The surface this minibinder covered ran along one side of a xylose isomerase domain TIM barrel protein from Terriglobia. At its centre lay an exposed beta strand, whose backbone was available for pairing with another strand. A helix flanked it on one side, and on the other, beyond several neighbouring strands, was a hydrophobic hollow between strands and helices.

Target sequence: MQAIVKAYESQYFPSCEKHKVRILWEPYVNPANIATSPVAFAALLRAFNDSPYVGIQMDPSHLAWQMIDPVEATREFAQYIFNVHLKDTEILWPLVRHGGIQPVDNARWWRFRLPGSGAIDWKGFFTALADAGYAGGLNIENEDQFYYPSYDGADFTEAFKEGFRVAHAYVRQFVPPGTGK

Starting binder sequence: MRIGPAVNYDDFNVKGAKLVSIEEVDDERLEIVLESPKGEEKVITPKTDDEVFITIIGGKVSSISVYDD

Co-folded model of the target and the binder:
Amino acid sequence: MQAIVKAYESQYFPSCEKHKVRILWEPYVNPANIATSPVAFAALLRAFNDSPYVGIQMDPSHLAWQMIDPVEATREFAQYIFNVHLKDTEILWPLVRHGGIQPVDNARWWRFRLPGSGAIDWKGFFTALADAGYAGGLNIENEDQFYYPSYDGADFTEAFKEGFRVAHAYVRQFVPPGTGK
Amino acid sequence: MRIGPAVNYDDFNVKGAKLVSIEEVDDERLEIVLESPKGEEKVITPKTDDEVFITIIGGKVSSISVYDD
């Protein structure tokens, strides 16, 4: 850990100090990712001595299917959030109740959705960001199967574009006038 | 708060790349140099006054978002 921190401090932080460049971690659940939970966020930030050049890209969808409250996590780490991804998570409760979280048939019991179509409290999430004075970016991610049927193709369809329009219309209601584009 | 970055580099551009360097090349541009998993060099050139967020998973780049304000 200390060698990684020293490498970042020597190689990247001079540019972060001179320019508006920041290095972020996202709570994407992957064996290689160390920053998937509030406990792990705290450990990461402590390892960097609360450097102003590192922080969190808050994508609440990754917290939601871990059963971590994204609103509470957002409030706790608000001062370290520099970028936000707007993606929802739908929990397929019938599958969970019947097969558990490690089903023998490997059926995925959760799926990403456009904001508003899953389980995340978006009103609470945006309220938490606003209470903290968050003035940063909000990046809509469309990984909703009903609007984006393939990740391995380069073809964007009218459905994919419609997904962004629908998501934009939904989340815009929570963005205060004069603070966004 | 603002919706949408000016440019977003995702899985098709940068995922899994090693972050090699971030350097100012002139008064107007930065060069962000990446090395793909296959060893190919990739270069991204945001403006020096852009906000740039480089997101890491497992010590590798996951995405790069550029905001022009």

All structures and outcomes here were computed, so they are plausible predictions that no measurement has confirmed.

In the starting design, binder V52, I54 and I56 formed backbone hydrogen bonds with target K20, R22 and L24, while binder F53 lay across target R22, L24, F82 and N83. The binder's M1 and I3 filled the hollow around target L138, and its L19, I22 and E24 followed the helix bearing target Y12, S15 and K18. Each mutant was made from the running best and compared with it.

The first mutant combined M1R, I3W and I22A, and was predicted to impair binding severely. Binder M1 had nestled among target F126, L129, A130, Y134 and L138, whereas the charged arginine only grazed the rim of that patch. Tryptophan at binder position 3 reached target V171 but lost I140. The alanine kept a backbone hydrogen bond to target S15 but no longer packed against it or Y12. Any of these losses could have mattered.

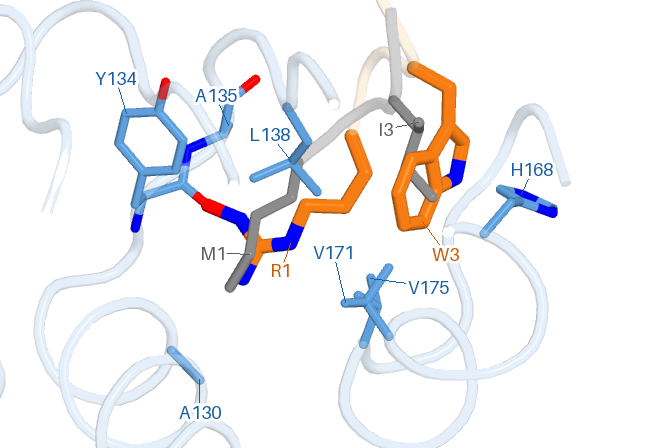
Binder mutations M1R and I3W, with old side chains in gray and new ones in orange, beside target A130, Y134, L138, H168 and V171 in blue. Throughout, dashed lines are the polar contacts of just the one model drawn; the text goes by what most predictions agree on, which may be fewer bonds.

F12Y, I54E and G58R together were far inferior by the score. The binder could not be placed reliably, so there were no new contacts to interpret. Binder F12 and G58 had made little or no contact, but I54 belonged to the paired strand, where a charged glutamate may have been hard to accommodate.

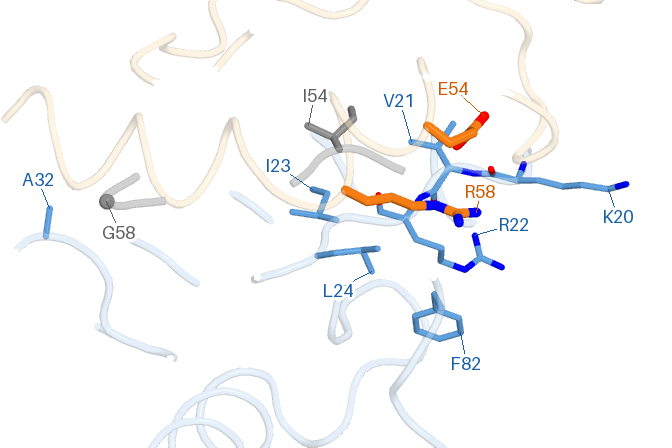
I54E and G58R, overlaid on the earlier design's pose, near target K20 through L24, A32 and F82.

With E24M, I54A and S62K, predicted binding fell sharply. Methionine gave up the salt bridge to target K18, while the new lysine formed one with target E26 and leaned against Y28. Binder A54 preserved the backbone bonds to target R22 and L24. Intact pairing there and a replacement salt bridge were evidently not enough, perhaps because alanine supports a strand less well than isoleucine does.

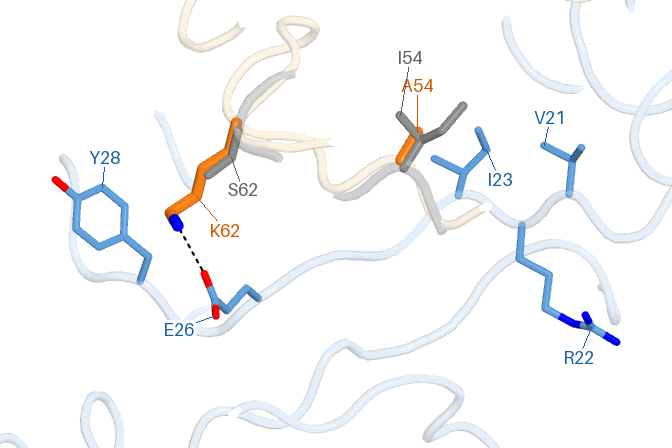
I54A and S62K with target V21, R22, I23, E26 and Y28.

A mutant carrying R2T, S65G and Y67F was much inferior by the score. Phenylalanine lacks tyrosine's hydroxyl, and binder position 67 lost its hydrogen bond to target N83 along with most of its packing. Binder T2 kept the backbone bond to target L138 but not to G136, and binder M1 slipped away from target F126 and L129. Glycine erased only faint contacts, although it may also have loosened its own strand.

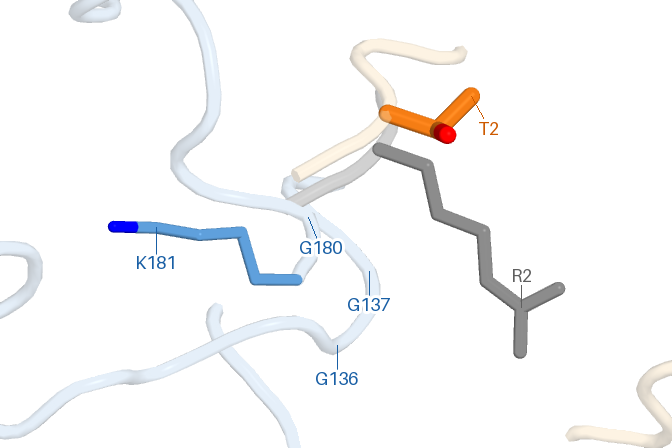
R2T beside target G136, G137, G180 and K181.

The combination of F53D, I57L and G59D was predicted to impair binding greatly. Aspartate at binder position 53 made a salt bridge with target R22 and still touched L24, but it fell short of F82 and N83. The charge pair was probably a poor exchange for a broad aromatic ring. Binder L57 added contact with target N30, and binder position 59 remained without a lasting partner.

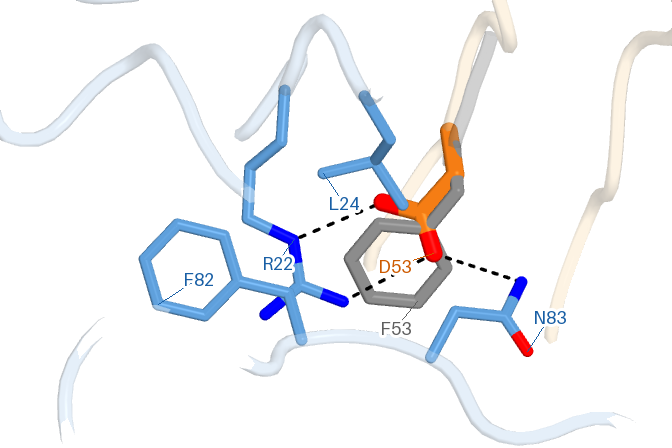
F53D among target R22, L24, F82 and N83.

Next came E24T, L30A and D69L, which left the design far inferior by the score. Threonine traded the salt bridge with target K18 for a hydrogen bond to H19. Binder A30 still touched that histidine, and binder position 69 merely brushed target K20, as before. As with E24M, losing the charge pair was a possible cause, though shrinking binder L30 could also have weakened the fold.

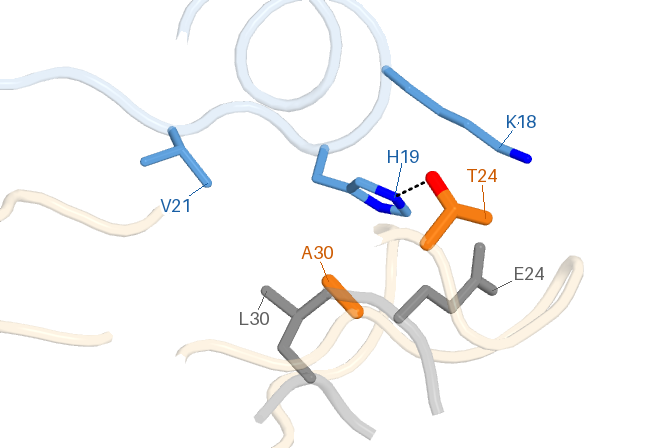
E24T and L30A next to target K18, H19 and V21.

N8D, D50S and E51Y left predicted binding essentially unchanged. Tyrosine rested against target K20 as glutamate had, and binder positions 8 and 50 kept their glancing contacts with target N139 and K20, respectively. This suggested that the acidic side chains near that lysine were dispensable. The starting design remained the running best.

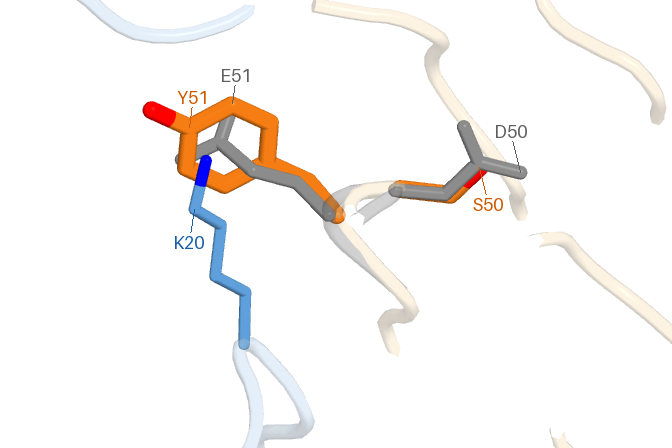
E51Y and D50S around target K20.

Introducing I3S, E51L and I54F was predicted to impair binding heavily. Binder I3 had touched target L138, I140, H168, R172 and V175, and the small, polar serine abandoned them all. Leucine maintained the contact with target K20. Phenylalanine reached target Y12 and V21, but binder I22 lost its contact with target Y12 and its bond to S15, suggesting that the ring displaced a neighbour.

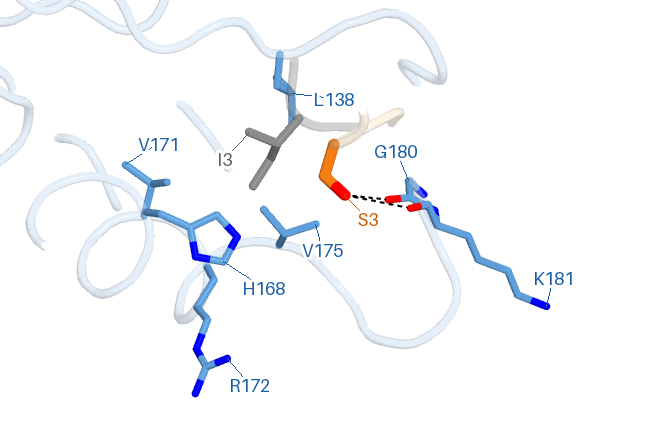
I3S with target L138, H168, V171, R172, V175 and G180.

The R2W, I22S and G58Y mutant was inferior by the score, and by a wide margin. No trustworthy arrangement of the complex emerged, leaving the cause uncertain. Serine removed the hydrophobic side chain that had met target Y12 and S15, while bulky rings entered two binder loops, one of which had been bonded through its backbone to target G136 and L138.

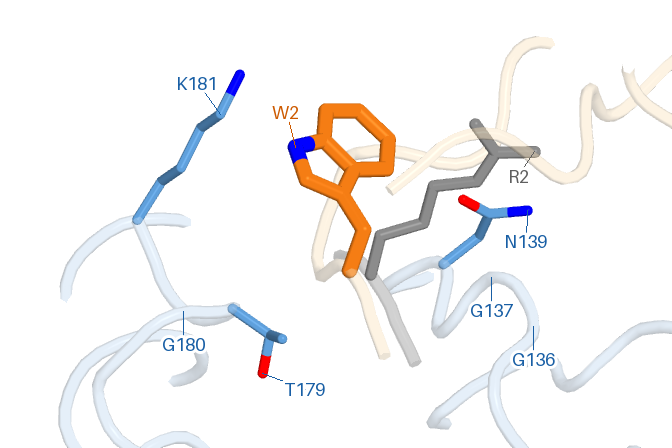
R2W with target G136, G137, N139 and T179 through K181.

I3L, N8I and I57V were predicted to improve binding. Leucine stayed in the hollow against target L138, I140, H168 and R172, exchanging V175 for V171. At binder position 8, isoleucine packed against target N139, which asparagine had only skimmed. Valine retained the contacts with target Y28 and N33. A closer hydrophobic fit was a reasonable explanation, although no single mutation could be credited. All three were carried forward in the new running best.

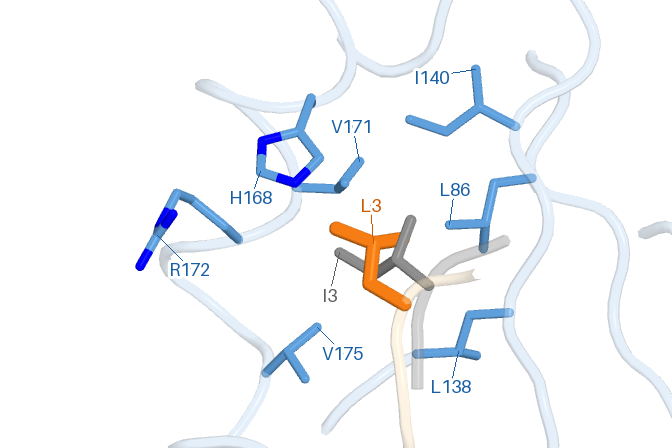
I3L surrounded by target L86, L138, I140, H168, V171, R172 and V175.

On that background, L3F, I22S and I56V were far inferior by the score. The model found no dependable placement, so only the old contacts offered clues. Phenylalanine may have crowded the hollow that leucine fitted, serine again removed the side chain facing target Y12, and valine shortened the one lying against target I23 and W25.

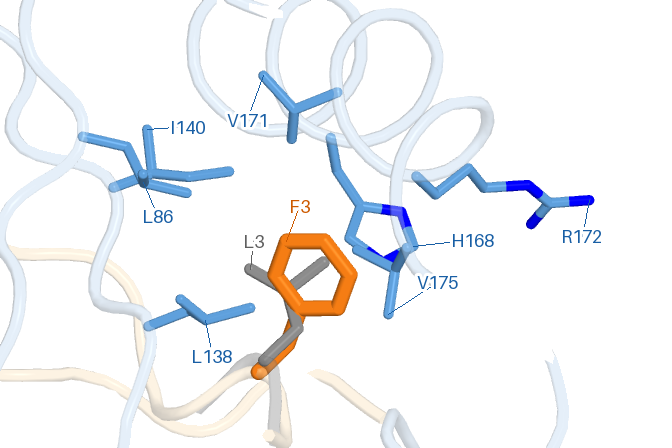
L3F with target L86, L138, I140, H168, V171, R172 and V175.

T55S, I56M and S65T produced a design that was superior by the score. Serine kept the hydrogen bond to target Q57 with less packing. Methionine still lay against target I23 and W25, and its backbone now bonded to E26 as well as L24. Nearby, binder G58 gained backbone hydrogen bonds to target W25 and N33, and binder S62 bonded to target E26. This longer run of hydrogen bonds may have outweighed two losses: the bond from binder position 65 to target N83, and the contact of binder L3 with target R172. The mutant became the running best.

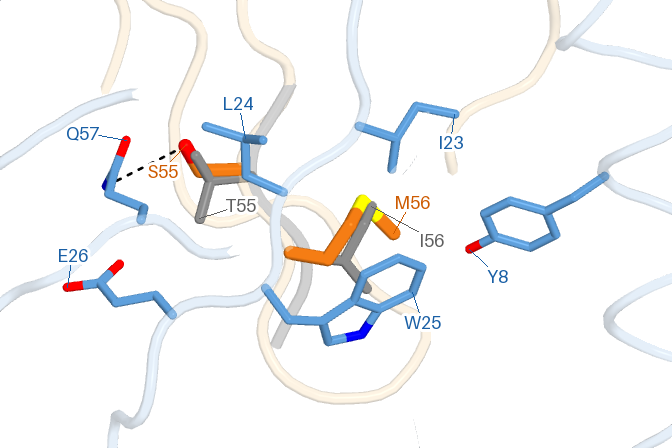
I56M and T55S alongside target Y8, I23 through E26, and Q57.

R2G, F53S and the reversion M56I were predicted to impair binding substantially. Serine touched only target L24, giving up R22, F82 and N83. Glycine preserved the backbone bonds of binder position 2, although binder G4 lost its bond to target L138. Isoleucine retained methionine's partners, including the bond to target E26, so that bond did not require methionine, but binder G58 let go of target W25. The missing ring was a likely contributor.

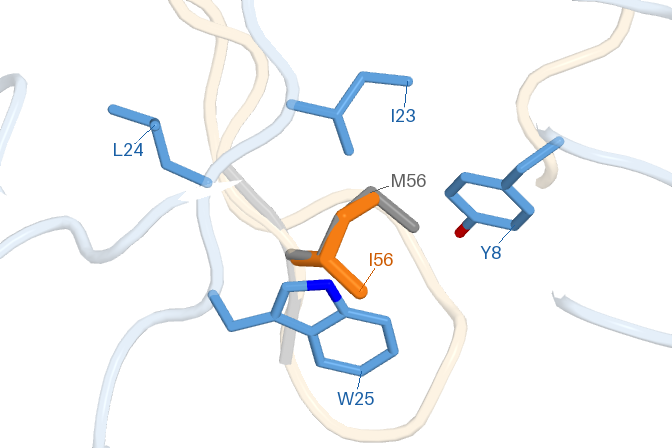
M56I near target Y8, I23, L24 and W25.

When L19W, F53W and V57T were combined, the result was greatly inferior by the score. Binder W19 reached target V21 and I23, while binder I22 lost its contact with target Y12 and its bond to S15, echoing the I54F mutant. Binder W53 lost target N83 despite its larger ring. The more polar threonine kept target N33 but shed E26, Y28 and N30. Extra bulk seemed to disturb contacts that were already in place.

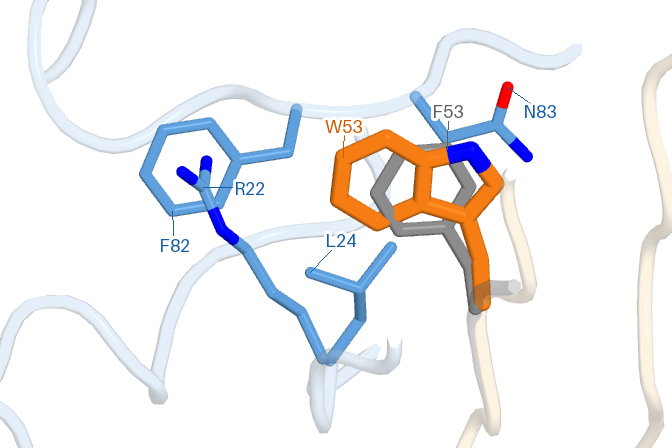
F53W among target R22, L24, F82 and N83.

For L19Y, V20I and V52S, the prediction was a large impairment of binding. Tyrosine preserved leucine's contacts with target Y12, and binder position 20 stayed peripheral. Serine maintained the backbone pairing but lost valine's packing against target V21. Binder I22 moved from target Y12 and S15 toward H19 and V21, and binder E24 lost its salt bridge to target K18, suggesting a shift along the helix.

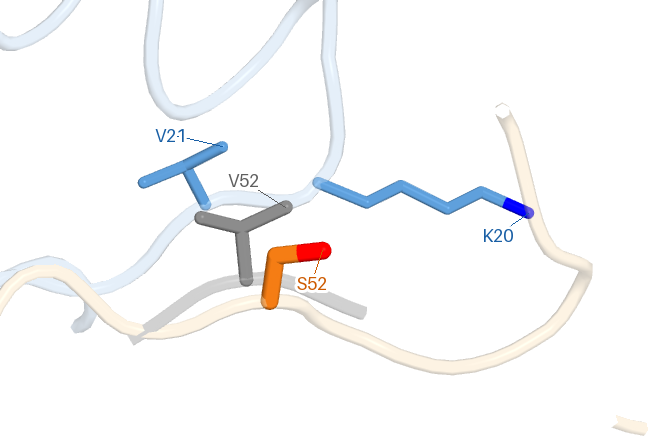
V52S beside target K20 and V21.

The best design overall therefore carried I3L, N8I, T55S, I56M, I57V and S65T. It was far superior to the start by the score, and its interface was modelled with confidence.

Final binder sequence: MRLGPAVIYDDFNVKGAKLVSIEEVDDERLEIVLESPKGEEKVITPKTDDEVFISMVGGKVSSITVYDD

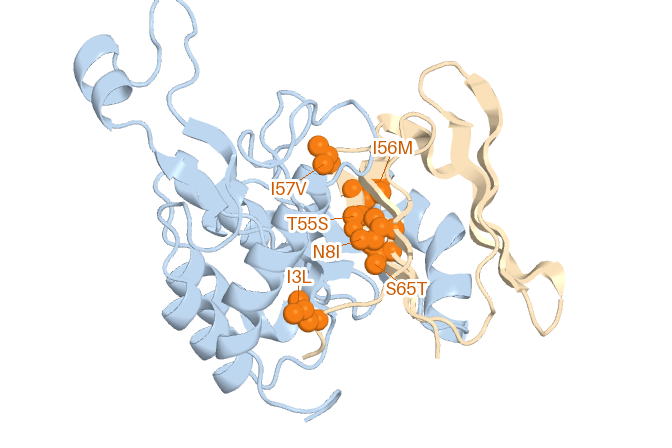
The final complex, with the target in pale blue, the binder in pale orange and the side chains that differ from the start as orange spheres.

Because the mutations came in groups, the lessons for individual positions remained inferences. The predictions favored a binder strand paired with target K20 through E26, with valine at binder position 52, phenylalanine at 53 and isoleucine at 54. The best version continued with a small hydroxyl side chain at 55 for target Q57, then methionine and valine at binder positions 56 and 57. In the hollow, they favored methionine at binder position 1 and a medium aliphatic side chain at 3, with isoleucine at 8 against target N139.

Along the target's helix, the preferred binder kept aliphatic L19 and I22 against target Y12, and an acidic residue at binder position 24 for target K18. Binder Y67 supplied a hydrogen bond to target N83, while binder positions 50 and 51 appeared more tolerant. The predictions argued against small polar or charged replacements at the hydrophobic anchors, and against larger rings at binder positions 3, 19, 53 and 54, even when those rings found new contacts.